Engineer: The target is an acylphosphatase from unclassified Gammaproteobacteria: MGYEVTDATVALTGLIRGRVQGVLFWAETLARARKLGLKGWVKNTREGDVAVLLAGPEEDVRSMQNWLRSDPPLARVDSVELTECAPPACSGFEIRY

The starting nanobody, numbered sequentially, is: QVKLEESGGGLVQAGRSLRLSCAASEHLSSILIMGWFRQAPGKERESVAVILVEGGHTSYADSVKGRFTISRDNAKKTLYLQMNSLKPEDTAVYYCAALRISNVDYWSWGQGTQVTVSS

Analyst: All structures and binding outcomes here are computed predictions, not assay results.

Engineer: The first round changes binder Leu52 to Ala in CDR2, with no reliable starting pose to show contacts. Does predicted binding improve or worsen?

Analyst: It improves, making this the parent sequence. Ala52 grazes target Trp26 and Leu30; the smaller side chain probably lets the loop settle.

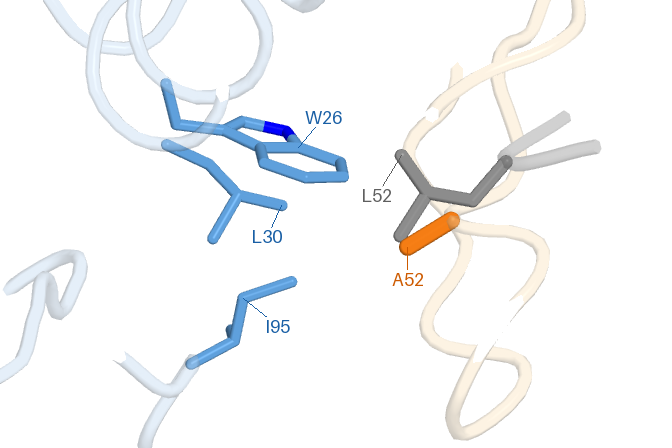
Leu52 to Ala near target Trp26, Leu30 and Ile95, with the old side chain gray, the new orange and target residues blue. Dashes in these pictures mark polar contacts in a single prediction; a bond that most other predictions lack is treated as absent in the text.

Engineer: Next come Leu32 to Tyr in CDR1 and Val50 to Thr in CDR2. Leu32 contacts target Ala31, and Val50 target Val23 and Trp26. Is predicted affinity enhanced?

Analyst: No, greatly diminished, with no dependable pose. Either added bulk or a hydroxyl against nonpolar partners could be responsible.

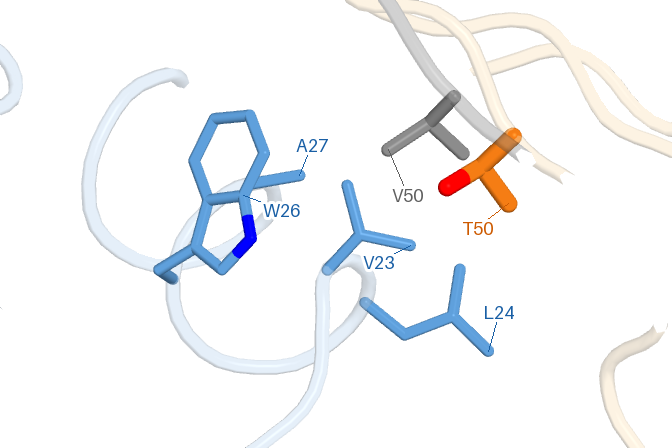
Val50 to Thr near target Val23 and Trp26.

Engineer: Consider Ile33 to Val, His57 to Tyr and Val104 to Leu, one per CDR. They respectively touch target Ala27; Trp26, Ile95 and Tyr97; and Ala31 and Lys35. Stronger or weaker?

Analyst: Predicted stronger, and all three stay. Those contacts persist, Leu104 adds target Arg34, and position 57's hydrogen bond moves from target Tyr97 to Asn44. Binder Asp105 loses a salt bridge to target Arg32, but fuller packing may compensate.

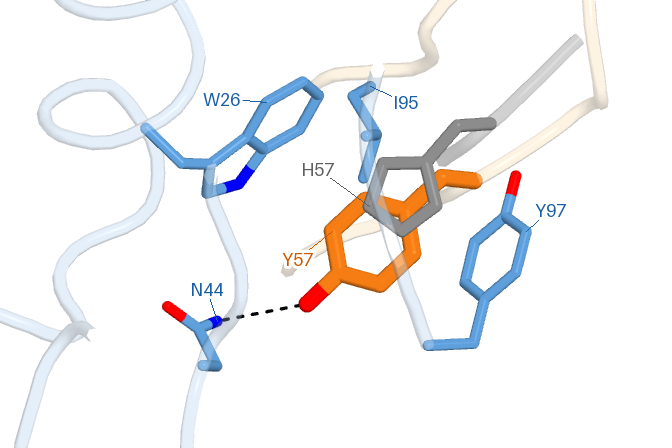
His57 to Tyr among target Trp26, Asn44, Ile95 and Tyr97.

Engineer: How do Thr58 to Ala in CDR2 and Ile101 to Leu in CDR3 rank together? Neither original residue has a steady contact.

Analyst: Above the parent sequence in the predictions, so both are kept. Leu101 merely brushes target Arg34; the contacts don't explain the gain.

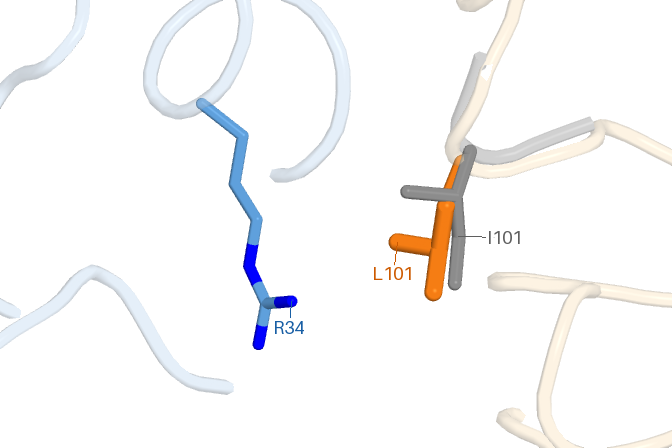
Ile101 to Leu beside target Arg34.

Engineer: In CDR3, Leu99 grazes target Ala31. Does Leu99 to Arg help or hurt?

Analyst: It hurts predicted binding greatly, leaving no reliable pose. This parent sequence apparently cannot accommodate the long, charged side chain.

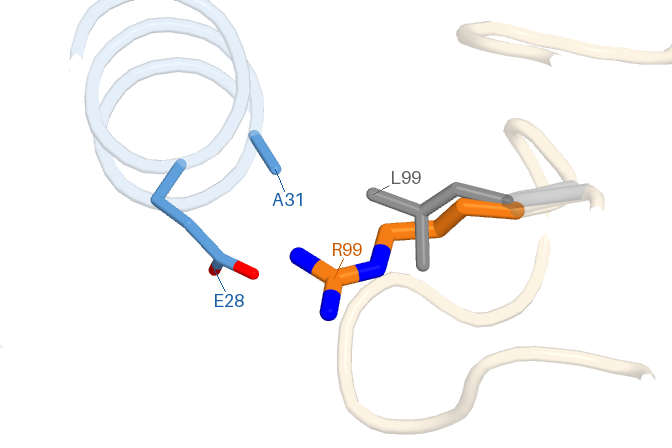
Leu99 to Arg, overlaid on the earlier pose, near target Glu28 and Ala31.

Engineer: Take Glu54 to Tyr, Tyr57 to Gln and Ser59 to Tyr, all in CDR2. Glu54 brushes target Arg34, Tyr57 holds its patch, and Ser59 hydrogen-bonds to target Trp26 and Val23's backbone. Is affinity enhanced?

Analyst: No, it is predicted to fall sharply, without a dependable pose. Losing Tyr57's ring or crowding Ser59's site could explain it.

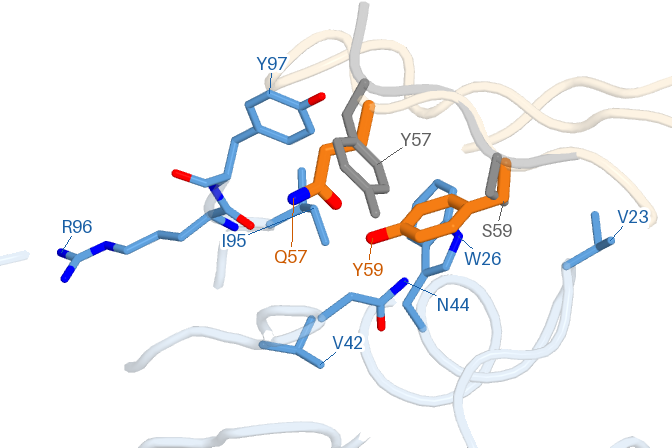
Tyr57 to Gln and Ser59 to Tyr, overlaid on the earlier pose, near target Val23, Trp26 and Tyr97.

Engineer: Ile51 in CDR2 lightly touches target Trp26. Is Ile51 to Phe stronger or weaker?

Analyst: Weaker, as modelled. Phe51 has no steady contact, and binder Ser47 leaves target Leu24, although binder Glu54 pairs with target Arg34. The ring may shift the loop.

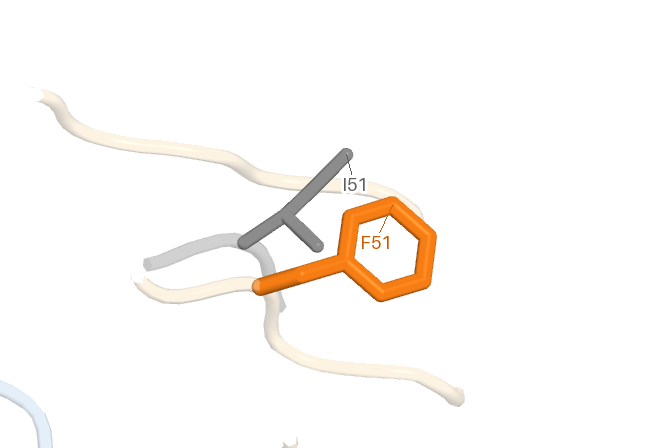
Ile51 to Phe, with no target residue close enough to draw.

Engineer: Leu32 now rests on target Leu30 and Ala31. Where does Leu32 to Gln rank?

Analyst: Far below the parent sequence in predicted binding, with no trustworthy pose. A polar amide probably suits this nonpolar helix surface poorly.

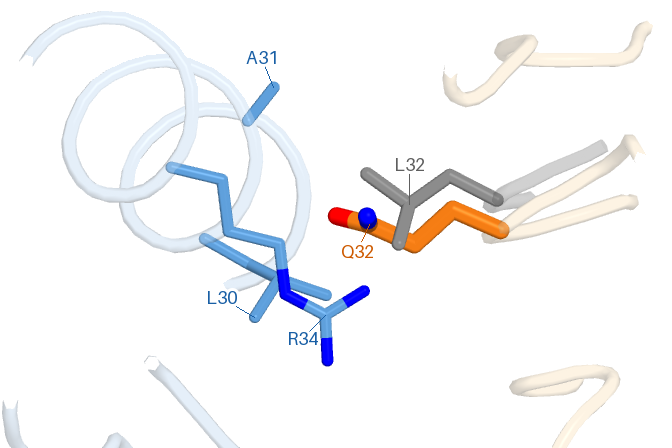
Leu32 to Gln near target Leu30, Ala31 and Arg34.

Engineer: Tyr57 lies against target Trp26, Ile95 and Tyr97 and bonds to Asn44. Does Tyr57 to His improve or worsen things?

Analyst: It worsens predicted binding greatly. His57 keeps only target Tyr97, and binder Ser59 loses its bond to target Val23. Tyrosine's reach seems important, suggesting it contributed to the earlier triple mutation's gain.

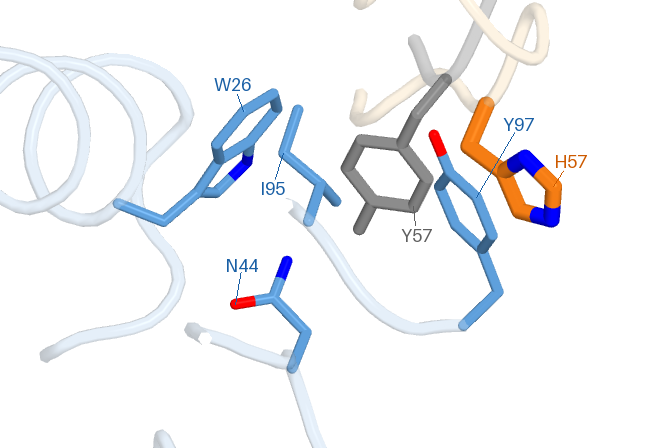
Tyr57 to His among target Trp26, Asn44, Ile95 and Tyr97.

Engineer: Do Glu54 to Asp and Gly55 to Asn enhance affinity? Glu54 grazes target Arg34; Gly55 has no steady partner.

Analyst: Yes, predicted affinity rises, and both carry forward. Asp54 forms a salt bridge with target Arg34, Asn55 hydrogen-bonds to target Ile95's backbone and, through its own backbone, to Tyr97, and binder Tyr57 adds target Arg96. Either mutation may help fasten CDR2.

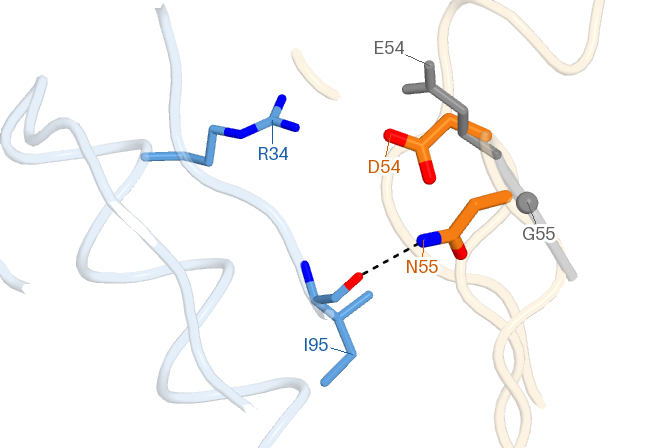
Glu54 to Asp and Gly55 to Asn near target Arg34 and Ile95.

Engineer: Now pair Ile51 to Phe with Leu104 to Trp. Ile51 brushes target Trp26; Leu104 contacts target Arg34 and Lys35. Stronger or weaker?

Analyst: Predicted much weaker. Phe51 still grazes target Trp26, Trp104 trades target Arg34 for Arg32, and binder Asn55 loses both hydrogen bonds. The added bulk may displace the binder.

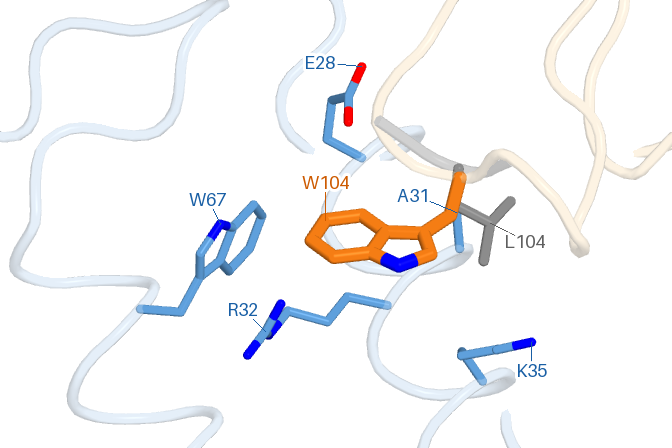
Leu104 to Trp near target Arg32 and Lys35, with the old binder overlaid on the new pose.

Engineer: How do Ala52 to Leu and, in CDR3, Trp107 to Phe rank? Ala52 meets target Trp26; Trp107 covers target Leu24 and hydrogen-bonds to Glu28.

Analyst: Far below the parent sequence, with no reliable predicted pose. Leucine may restore crowding, while phenylalanine lacks tryptophan's hydrogen-bond donor.

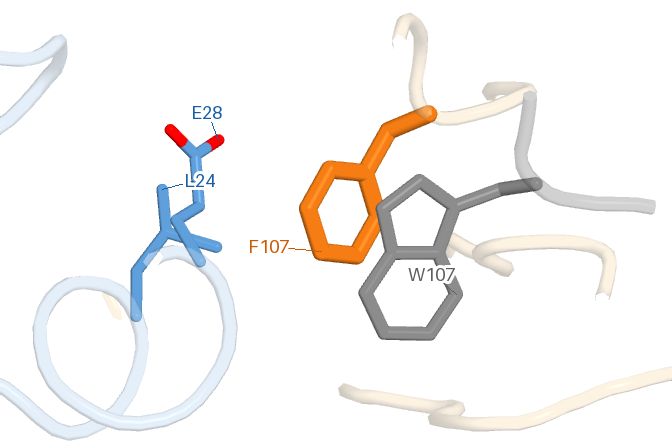
Trp107 to Phe near target Leu24 and Glu28.

Engineer: What about Tyr57 to Lys with Leu99 to Ile? Tyr57 spans target Trp26, Asn44 and Ile95 through Tyr97; Leu99 skims target Ala31.

Analyst: Predicted binding worsens greatly, and no clear pose emerges. Losing the aromatic ring is the likelier cause, though neither mutation is isolated.

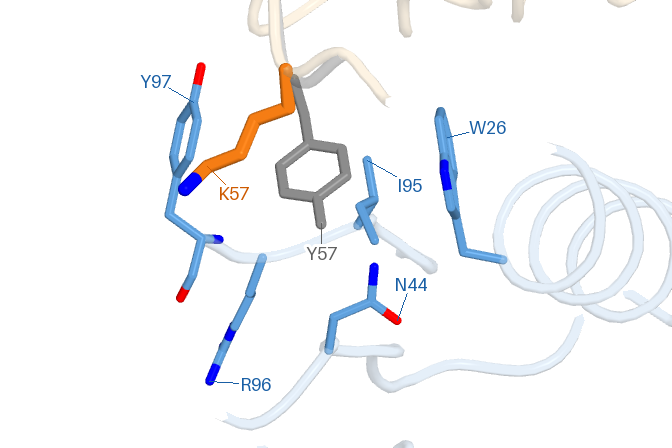
Tyr57 to Lys, overlaid on the earlier pose, near target Trp26, Arg96 and Tyr97.

Engineer: With Leu99 still skimming target Ala31, does Leu99 to Arg enhance the current parent sequence's affinity?

Analyst: Yes, in the predictions, and it is kept. Arg99 forms a salt bridge with target Glu28, which loses its bond to binder Trp107. Binder Val33 gains target Trp26, and binder Gly56's backbone bonds to target Tyr97. Only Asp54 and Asn55 distinguish this from the earlier attempt, so they may steady a pose that lets arginine pair.

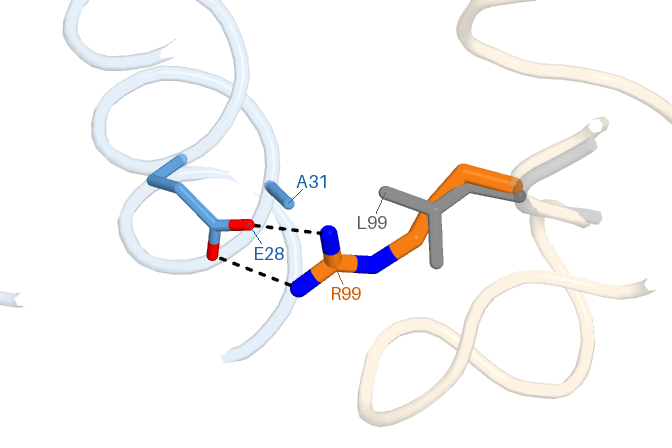
Leu99 to Arg near target Glu28 and Ala31.

Engineer: Ile51 grazes target Trp26, and Ala52 packs against it. Is Ile51 to Val with Ala52 to Val stronger or weaker?

Analyst: Much weaker, as computed. Val51 loses contact. Val52 adds target Ile95, but binder Asn55 loses its bond there, and binder Val33 and Ser47 lose packing. Position 52 probably has little spare room.

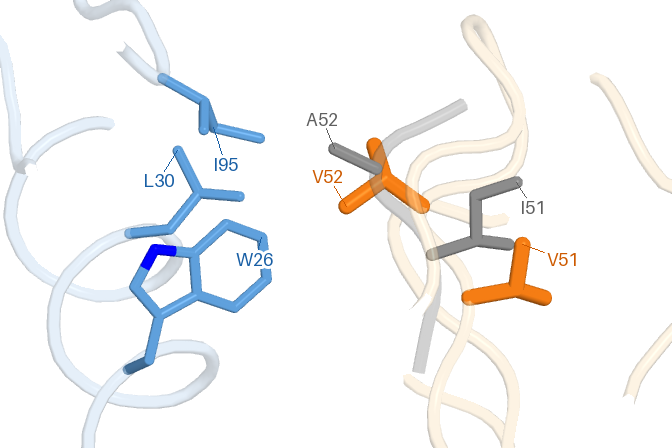
Ile51 to Val and Ala52 to Val near target Trp26, Leu30 and Ile95.

Engineer: Where does Leu32 to Tyr with Leu104 to Trp rank? Leu32 touches target Leu30, Ala31 and Arg34; Leu104 touches target Arg34 and Lys35.

Analyst: Far below the parent sequence in predicted binding. Both rings miss target Arg34, and binder Asp105 loses its salt bridge to target Lys35. Leucines seem to fit this helix better.

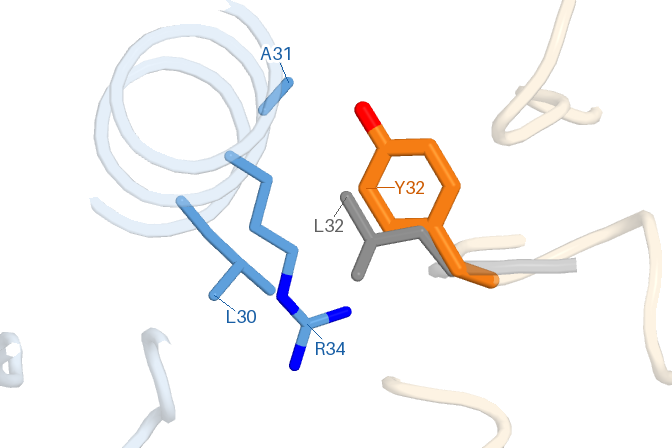
Leu32 to Tyr near target Leu30, Ala31 and Arg34.

Engineer: Do Ser59 to Val and Asp105 to Gln improve or worsen binding? Ser59 bonds to target Val23 and Trp26; Asp105, in CDR3, pairs with target Lys35.

Analyst: They worsen it greatly in the predictions, leaving no dependable pose. Removing the hydroxyl, the charge or both could account for that.

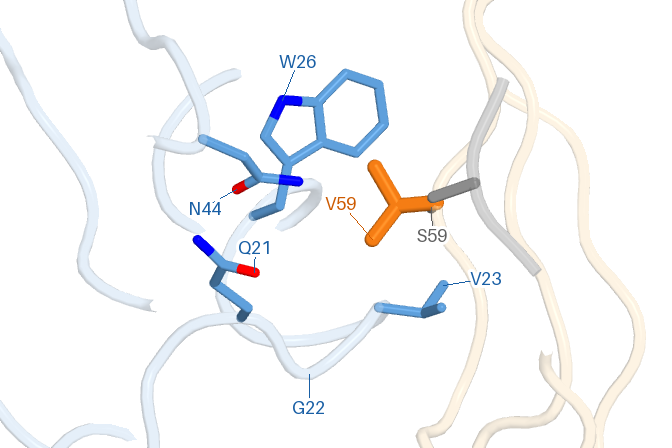
Ser59 to Val near target Val23 and Trp26.

Engineer: Which design is best overall?

Analyst: The parent sequence carrying Arg99, predicted to bind far better than the start, with a confidently modelled interface: QVKLEESGGGLVQAGRSLRLSCAASEHLSSILVMGWFRQAPGKERESVAVIAVDNGYASYADSVKGRFTISRDNAKKTLYLQMNSLKPEDTAVYYCAARRLSNLDYWSWGQGTQVTVSS

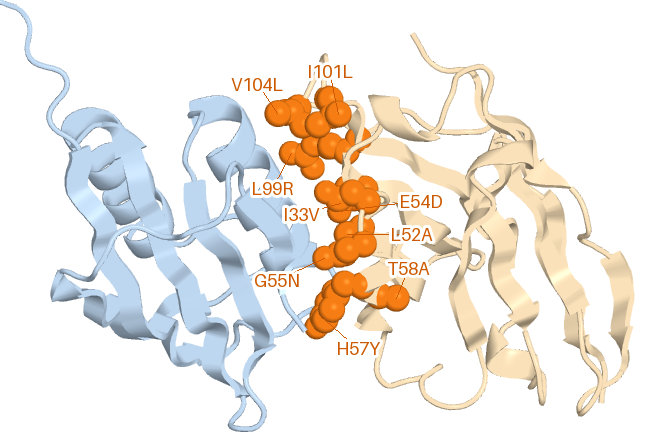
The final complex, target pale blue and binder pale orange, with side chains that differ from the start as orange spheres.

Engineer: What does this target want from a binder?

Analyst: The predictions favor close packing around target Trp26: tyrosine at binder position 57, alanine at 52, valines at 33 and 50, and hydrogen-bonding serine at 59. Binder Asn55 and Gly56 secure the target's Ile95 to Tyr97 stretch. Binder Leu32 and Leu104 suit the helix, while Phe37, Ser47 and Trp107 cover target Leu24.

They also favor complementary charges: binder Asp54 with target Arg34, binder Asp105 with target Lys35, and binder Arg99 with target Glu28, the last only with Asp54 and Asn55 present.

They disfavor replacing binder Tyr57, glutamine at 32 and phenylalanine at 51. Extra bulk at 32, 52 or 104 and replacing Ser59 also look unfavorable, though much of that evidence comes from combined mutations.